# Designing a minibinder against an Escherichia DUF3168 domain-containing protein

The target is a DUF3168 domain-containing protein from Escherichia.

Target sequence: MKLISNVKKSIMTVLNSFEPLTQRQTIGTGVKSFQLVSTVYNLNRQCFSSMDMMGDFTFDFIVSNIPGTVPVDYDDVVEHVLSNYSNVFRTNNIGVLSIEFENTSDNHDKTMGDMNTLLFRINITAIEK

Starting binder sequence: HISEEELKKLKKEFFRVLDEVDTQEVLESISGEDFEKKVEELLEIANKMPPEVAPYYKTGISMLKVKYKKWQERAHHQ

Predicted starting complex, target first:
């Protein structure tokens, strides 16, 4: 049973392929990293007679921007994940039944600049195929 | 009561159908009629699932519908 680690690996793979992170930072928007700061999950068997698991996962991330560059647009991160998650999770043999986004930094720290401490949350319902 | 083998068969079939359409490229180009046929096929499979998991599969179909609308709107603006 490796559902937790494979889901975590898969979402990190999706985020780490985000174009501003992987491209030369001469264009203005610069992302240094996505840092996973919290994982909360609940696992259950899929039914009484199955050893296969499913789970609801909540991942909290911090976007670290490159100082002096244009801050990342949260909508671009969301669109990147929506466009790319299906192929990555499929490759890792994980069924994703839902993926939802919350911007938990709506109360973000104005004194630090929103771009350096943008906090966001991804909720994933995933299942062993 | 469903066996582990029957559940695996239903899961395999659900994700086979889902994977046929669940990419941005396909969702941007598929007709509404063909998309509805896929949704109906997925619902038929989900309705055979154990009650413990069937709602999750139905949520997955709702997520697919949301993505379809999003990618159709994007394609329409190009």
């Amino acid at each position: 049973m490796k559902l937790i680690s494979n889901v975590k690996k898969s979402i990190m793979t999706v985020l780490n392929s985000f174009e501003p992170l992987t491209q030369r930072q001469t264009i203005g928007t610069g992302v240094k990293s996505f840092q996973l700061v919290s994982t909360v999950y609940n696992l259950n068997r899929q039914c009484f007679s199955s050893m296969d698991m499913m789970g609801d996962f909540t991942f909290d991330f911090i976007v670290s921007n490159i100082p002096g560059t244009v801050p990342v647009d949260y909508d671009d991160v969301v669109e990147h994940v929506l466009s790319n998650y299906s192929n990555v999770f499929r490759t890792n043999n994980i069924g994703v039944l839902s993926i939802e986004f919350e911007n938990t930094s709506d109360n973000h720290d104005k004194t630090m600049g929103d771009m350096n401490t943008l906090l966001f949350r991804i909720n994933i319902t995933a299942i062993e195929k | 009561h469903i066996s582990e083998e029957e559940l695996k068969k239903l899961k395999k079939e659900f994700f086979r159908v889902l994977d046929e359409v669940d990419t941005q490229e396909v969702l941007e180009s598929i007709s509404g009629e063909d998309f509805e046929k896929k949704v109906e096929e997925l619902l038929e499979i989900a309705n055979k699932m154990p009650p413990e998991v069937a709602p999750y599969y139905k949520t997955g179909i709702s997520m697919l519908k949301v993505k379809y609308k999003k990618w159709q709107e994007r394609a329409h603006h190009q």

Every structure and binding outcome described here comes from computation, not from experimental measurement.

## Helices 1 and 4 against the target's strands

The F15Y variant is predicted to be far less able to bind than the template, the best design so far, which at this point is the starting sequence. In the binder's helix 1, Phe15 rests against Gly95, Leu97, Ile127 and Lys129 of the target. Tyrosine adds only a hydroxyl, yet no reliable complex emerges, perhaps because this largely nonpolar site accommodates a polar tip poorly. Phe15 stays.

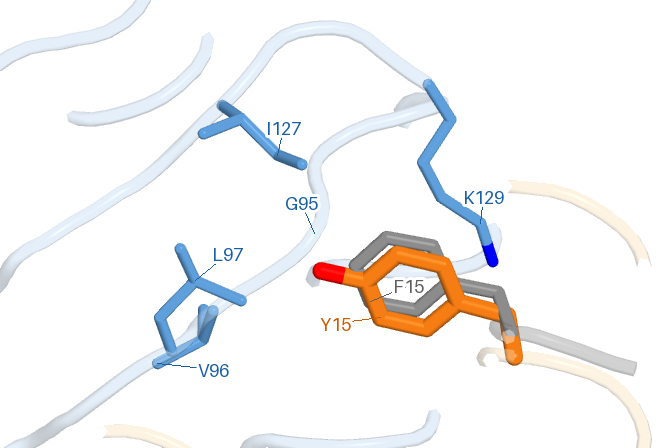
F15Y beside target Gly95, Leu97, Ile127 and Lys129, with the old side chain in gray, the new one in orange and target residues in blue. Throughout, dashed lines are the polar contacts of just the one model drawn; the text goes by what most predictions agree on, which may be fewer bonds.

Once K11R is in the sequence, computed affinity is about the same. Arginine keeps this helix 1 position's salt bridge to target Asp52 and meets Ile127, but gives up contacts with Gln46, Lys129 and the Glu128 backbone. The binder's Ile2 and Pro50 also lose contacts. The preserved charge pair may be what matters most, and the template keeps lysine.

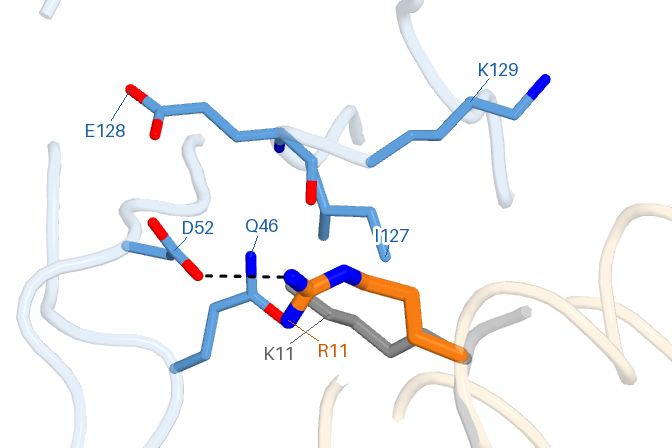
K11R with target Gln46, Asp52, Ile127, Glu128 and Lys129.

With F15I, the binder is expected to bind far less tightly, and the mutation is dropped. The design cannot be placed on the target with confidence. Isoleucine is hydrophobic, but it is short and branches near the backbone, so it probably cannot cover the target surface from Gly95 to Ile127 as the flat ring does.

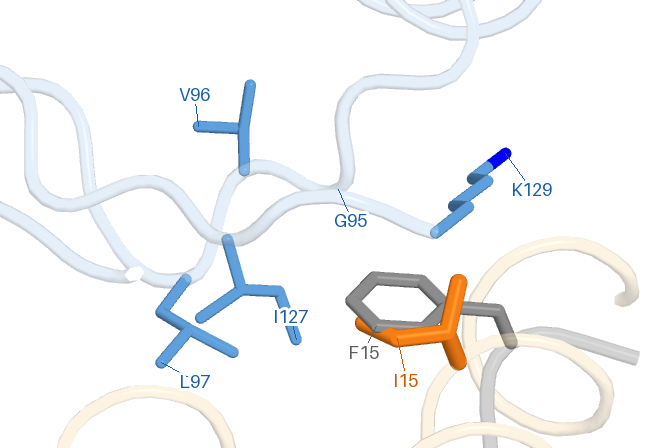
F15I with target Gly95, Leu97, Ile127 and Lys129.

With M63I, K70N and R74N applied, predicted binding is greatly reduced. Along the template's helix 4, Met63 lies against target Ile99, Lys70 leans on Leu82, and Arg74 forms a salt bridge with Glu79. Shorter side chains may fail to reach these partners, but no dependable complex results and no single mutation can be blamed. None is kept.

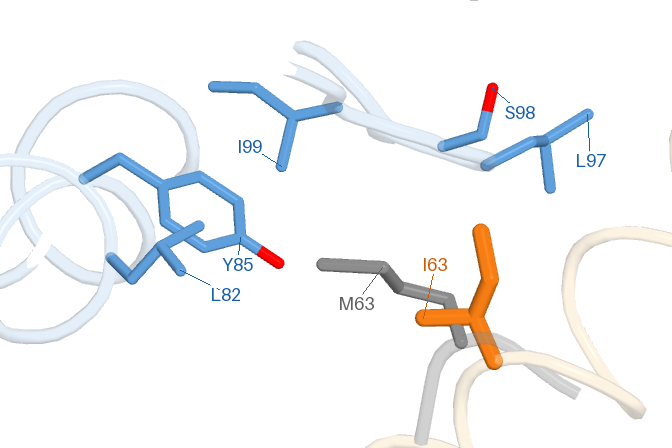
M63I with target Leu97, Ser98 and Ile99.

The G60M variant is modelled as far less able to bind. Gly60 of helix 4 makes a backbone-to-backbone hydrogen bond with target Leu97, which requires helix and strand to come very close. Methionine yields no convincing bound arrangement, plausibly because its side chain holds the two apart. Glycine is retained.

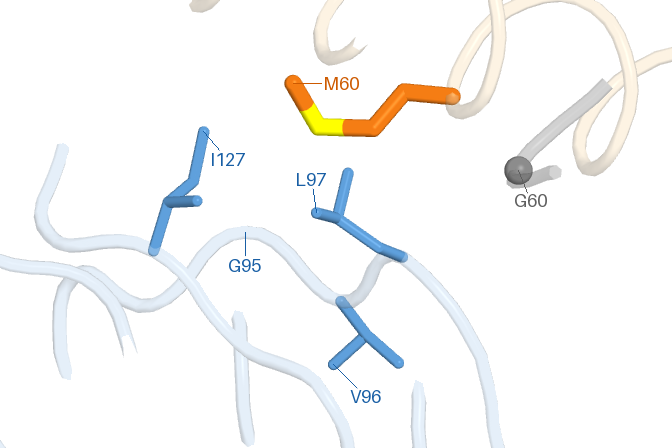
G60M with target Gly95, Val96, Leu97 and Ile127.

Once H1F, F15Y and V53L are in the sequence, predicted affinity is lower, so the template stands. Tyr15 keeps most of phenylalanine's contacts but loses target Leu97, which the binder's Tyr56 now touches. At the N-terminus, previously unengaged, Phe1 meets target Phe48, while Leu53 in a loop keeps valine's contact with Gln46. The penalty is milder than for F15Y alone, suggesting that one or both companion mutations partly compensate.

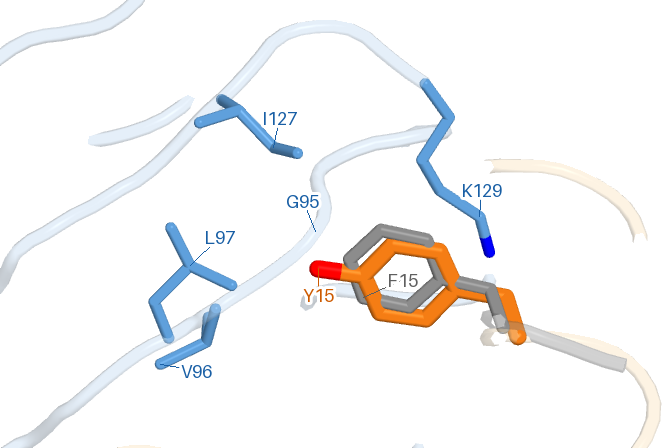
F15Y with target Gly95, Val96, Leu97, Ile127 and Lys129.

With S3P, E4I and G60D, the binder is expected to bind far less tightly. In the template, Ser3 has no lasting partner, and Glu4 sits against target Ser50, near the like charge of Asp52. Removing that repulsion might help, but aspartate puts bulk and charge where Gly60 approaches target Leu97. This would echo G60M, although without a reliable complex the cause remains open. The design is set aside.

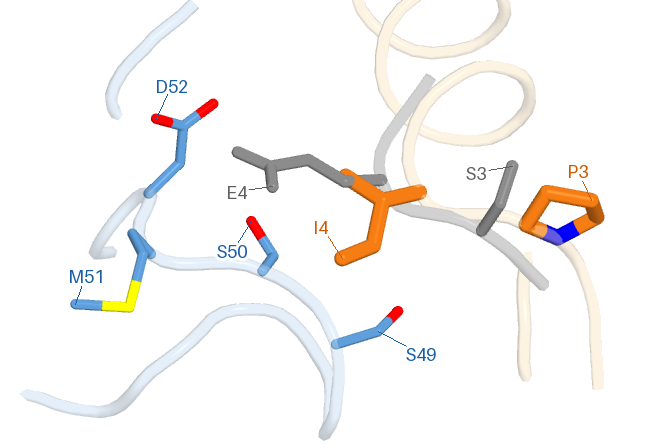
E4I and S3P, laid onto the template's pose, with target Ser49, Ser50, Met51 and Asp52.

With E4L, F14W and Y57H applied, computed binding falls sharply, and nothing carries forward. The template's Glu4 touches target Ser50, Phe14 only grazes Leu97, and Tyr57 in helix 4 covers Leu97 and Ile127. The variant has no trustworthy placement. Histidine may be too polar for that hydrophobic pair, or tryptophan too bulky beside it, but the effects cannot be separated.

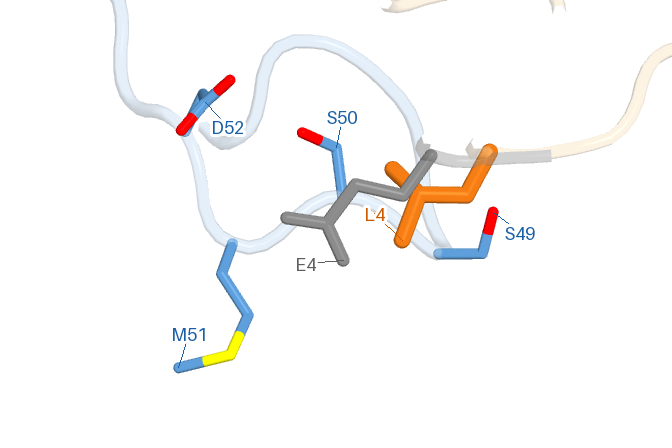
E4L with target Ser49, Ser50, Met51 and Asp52.

## The hydrophobic patch and its margins

The P50Y variant is predicted to be less able to bind. Pro50, in the loop before helix 4, sits against target Cys47, whereas tyrosine only brushes Gln46 and Cys47. The binder's Glu52 and Ile2 also lose contacts, although Lys11 and Met63 gain some. Proline's rigid ring may help shape this loop, and it stays.

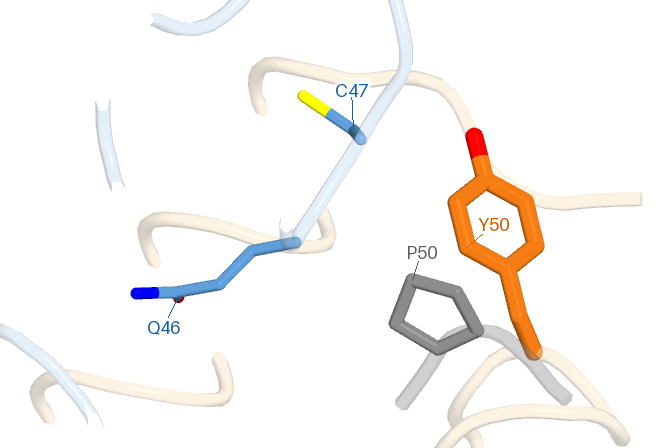
P50Y with target Gln46 and Cys47.

Once D19L is in the sequence, modelled affinity is far lower. Asp19 of helix 1 lies against target Arg90 and forms a salt bridge with it. Leucine offers no negative charge, and the design finds no credible bound position. The charge pair therefore appears to help anchor this template, which keeps aspartate.

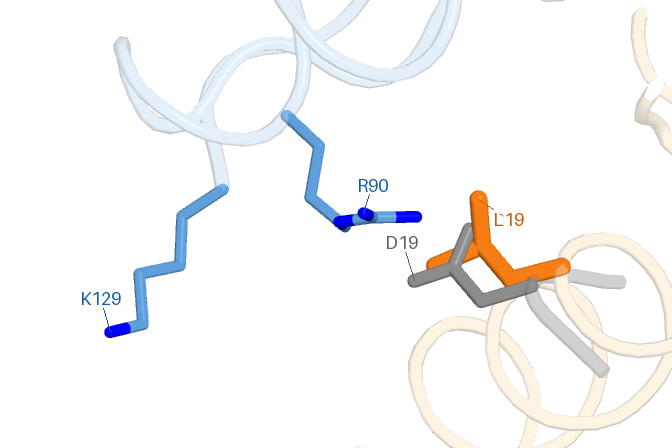
D19L with target Arg90 and Lys129.

With I2T, F15D and G60Y, the binder is expected to bind far less tightly, and no reliable complex is obtained. Ile2 bonds to target Ser49 through its backbone, as threonine could in principle do. The likelier causes are a carboxylate replacing Phe15 against target Leu97 and Ile127, and a large ring replacing Gly60, since both positions are sensitive to single mutations. All three changes are discarded.

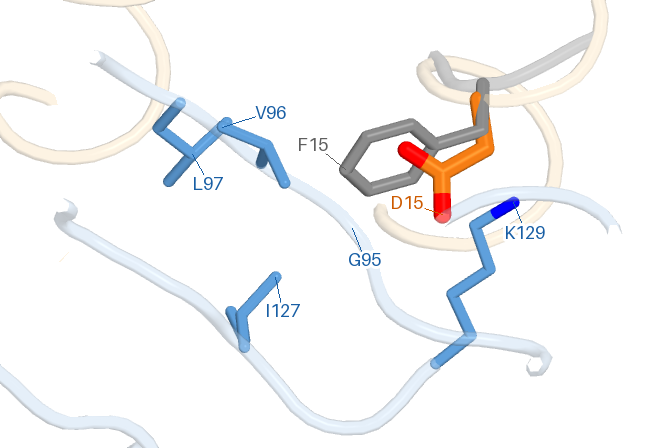
F15D, laid onto the template's pose, with target Gly95, Leu97, Ile127 and Lys129.

With M63N applied, predicted binding is reduced. Asparagine trades methionine's packing against target Ile99 for a hydrogen bond to the Leu97 backbone, and the binder's Asp19 loses its salt bridge to target Arg90. Polar groups must shed water to pair, so the new bond probably does not repay these losses. The template keeps Met63.

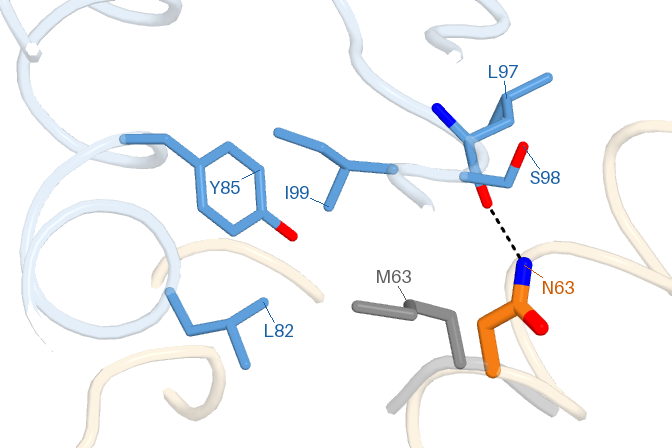
M63N with target Leu97, Ser98 and Ile99.

The E52K variant is computed to be less able to bind and is not adopted. The binder's loop residue Glu52 rests on target Cys47, whereas lysine hydrogen-bonds to the Arg45 backbone. Binder Pro50 also parts from Cys47, and Trp71 from target Glu79. Here too, a new hydrogen bond seems not to make up for lost packing.

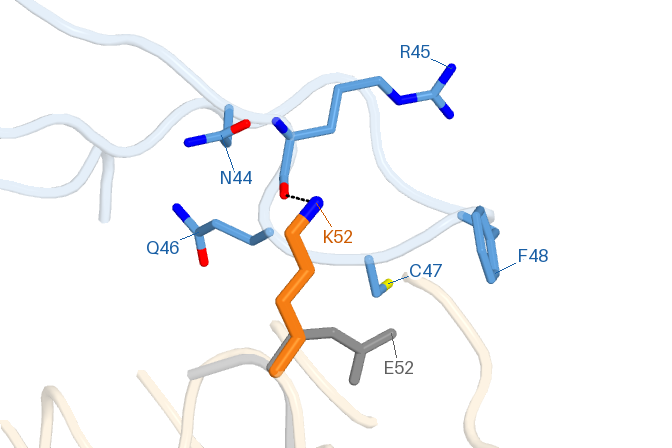
E52K with target Arg45, Gln46 and Cys47.

Once P50K is in the sequence, expected affinity is lower. Lysine scarcely reaches target Cys47, proline's partner, and the binder's Glu52 and Ile2 lose contacts just as they do with P50Y. New contacts from binder Glu4 and Lys11 apparently fail to offset the disturbance of the loop. Proline remains.

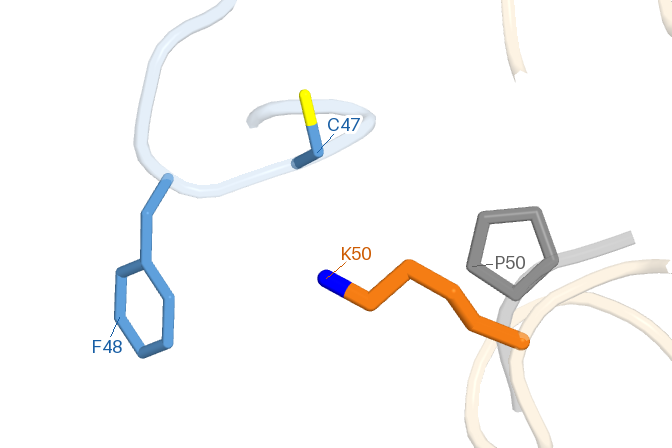
P50K with target Cys47 and Phe48.

With F15L, the binder is expected to bind less tightly. Leucine holds on to target Ile127 and Lys129 but loses Gly95 and Leu97, and other contacts shift along helix 1. It fares better than isoleucine, perhaps because branching farther from the backbone mimics phenylalanine more closely. The full ring still seems to cover the site best and is retained.

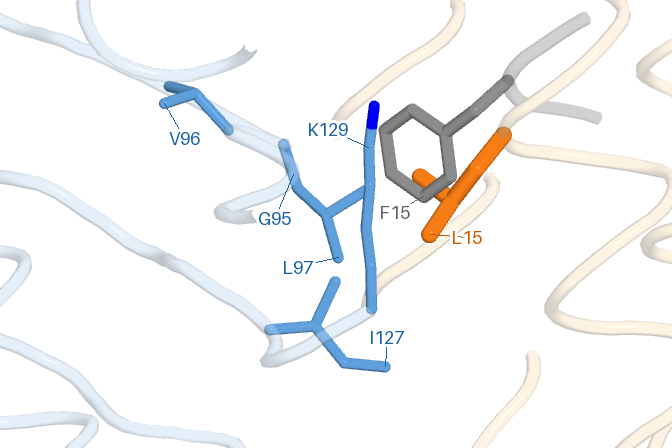
F15L with target Gly95, Leu97, Ile127 and Lys129.

With K8L, D22G and E52I applied, modelled binding is greatly reduced. Leu8 in helix 1 loses lysine's salt bridge to target Asp52, and Gly22 in the following loop loses aspartate's hydrogen bond to Ser86. Ile52 leaves target Cys47 and only skims Gln46 and Met54. Each mutation removes an interaction, so the cost may be cumulative. The template is unchanged.

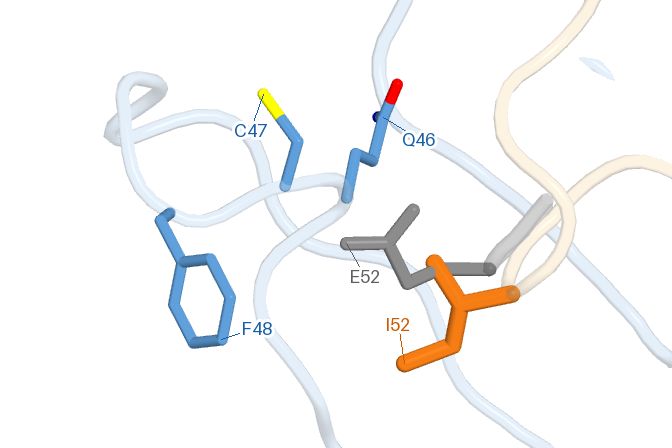
E52I with target Gln46, Cys47 and Phe48.

The variant with L7H, P50M and E52Q is predicted to be about as able to bind as the template, which it does not replace. Binder position 7 makes only glancing contact before and after, while Met50 and Gln52 give up target Cys47 for a light touch on Gln46. Elsewhere, Ile2 and Lys11 lose hydrogen bonds, and Lys67 gains packing against target Tyr85. The contacts do not explain why this design escapes the penalty of other changes to this loop.

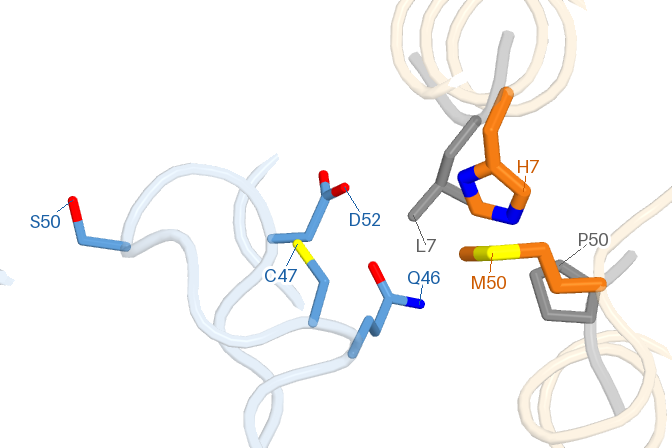
L7H and P50M with target Gln46, Cys47, Ser50 and Asp52.

## Along the binding face of helix 4

Once K67M is in the sequence, predicted affinity is higher, and this design becomes the template. Lys67 hydrogen-bonds to target Tyr85, whereas methionine settles against Leu82 on the target's helix. An uncharged chain of similar length probably suits this hydrophobic spot better. The binder's Lys70 also gains a salt bridge to target Glu79, Met63 adds contact with Ser98, and Asp22 exchanges its hydrogen bond to Ser86 for a salt bridge to Arg90.

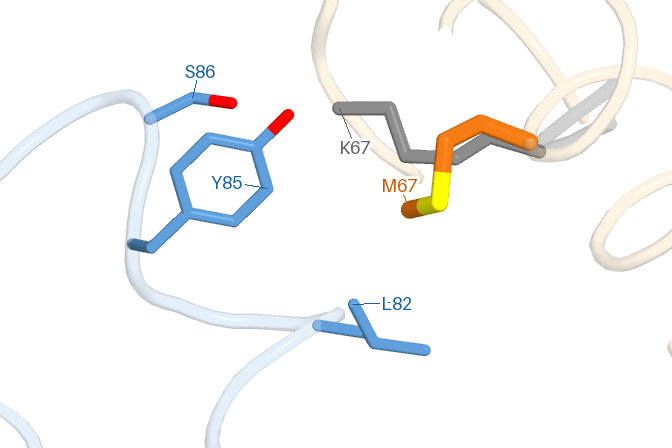
K67M with target Leu82, Tyr85 and Ser86.

With Y56K, Y57F and M63L, the binder is expected to bind more tightly than the K67M template, and all three mutations carry forward. Lys56 loses tyrosine's contact with target Thr125 but still lies along Met54, and it adds a salt bridge to target Asp56. Phe57 covers Leu97 and Ile127 without a hydroxyl, and Leu63 preserves the packing against Ser98 and Ile99. Elsewhere, binder Leu7 and Met67 gain packing, while Lys11 loses its bond to target Gln46 and the contacts around Arg90 rearrange. The new charge pair and a less polar center are both plausible contributors, but neither is tested alone.

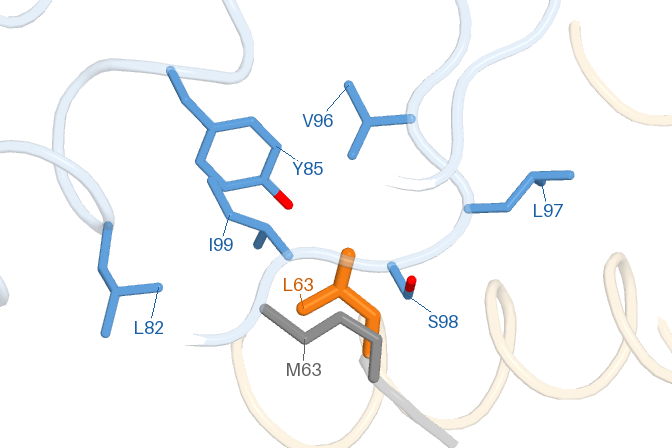
M63L with target Leu97, Ser98 and Ile99.

## The interface as a whole

The best design combines Y56K, Y57F, M63L and K67M. It is predicted to bind far better than the starting design, and its interface is modelled with confidence.

Best binder sequence: HISEEELKKLKKEFFRVLDEVDTQEVLESISGEDFEKKVEELLEIANKMPPEVAPKFKTGISLLKVMYKKWQERAHHQ

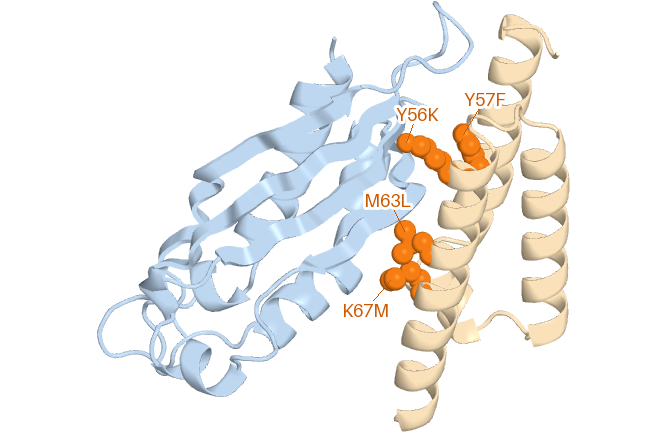
The whole complex, with the target in pale blue, the binder in pale orange and side chains that differ from the start as orange spheres.

The predictions favor a binder that covers target Leu97 and Ile127 with nonpolar rings. Phenylalanine at binder position 15 outperforms tyrosine, isoleucine and leucine, and Phe57 shares the same patch. Glycine is favored at position 60, probably because it lets the backbones meet. Farther along helix 4, hydrophobic side chains are preferred: methionine or leucine at 63 against target Ile99, and methionine at 67 against Leu82 and Tyr85.

Around this center, the predictions favor complementary charges. The clearest case is binder Asp19 facing target Arg90. Position 11 accepts lysine or arginine opposite target Asp52, and the best design also pairs Lys56 with target Asp56 and Lys70 with Glu79, although their separate contributions are unknown.

The predictions disfavor adding a side chain at position 60, replacing the ring at 15, removing the charge at 19 or making 63 polar. Pro50 and Glu52 are the safer choices beside target Cys47, though one combined replacement is tolerated. Trading packing for a new hydrogen bond, as M63N and E52K do, is expected to weaken binding to this target.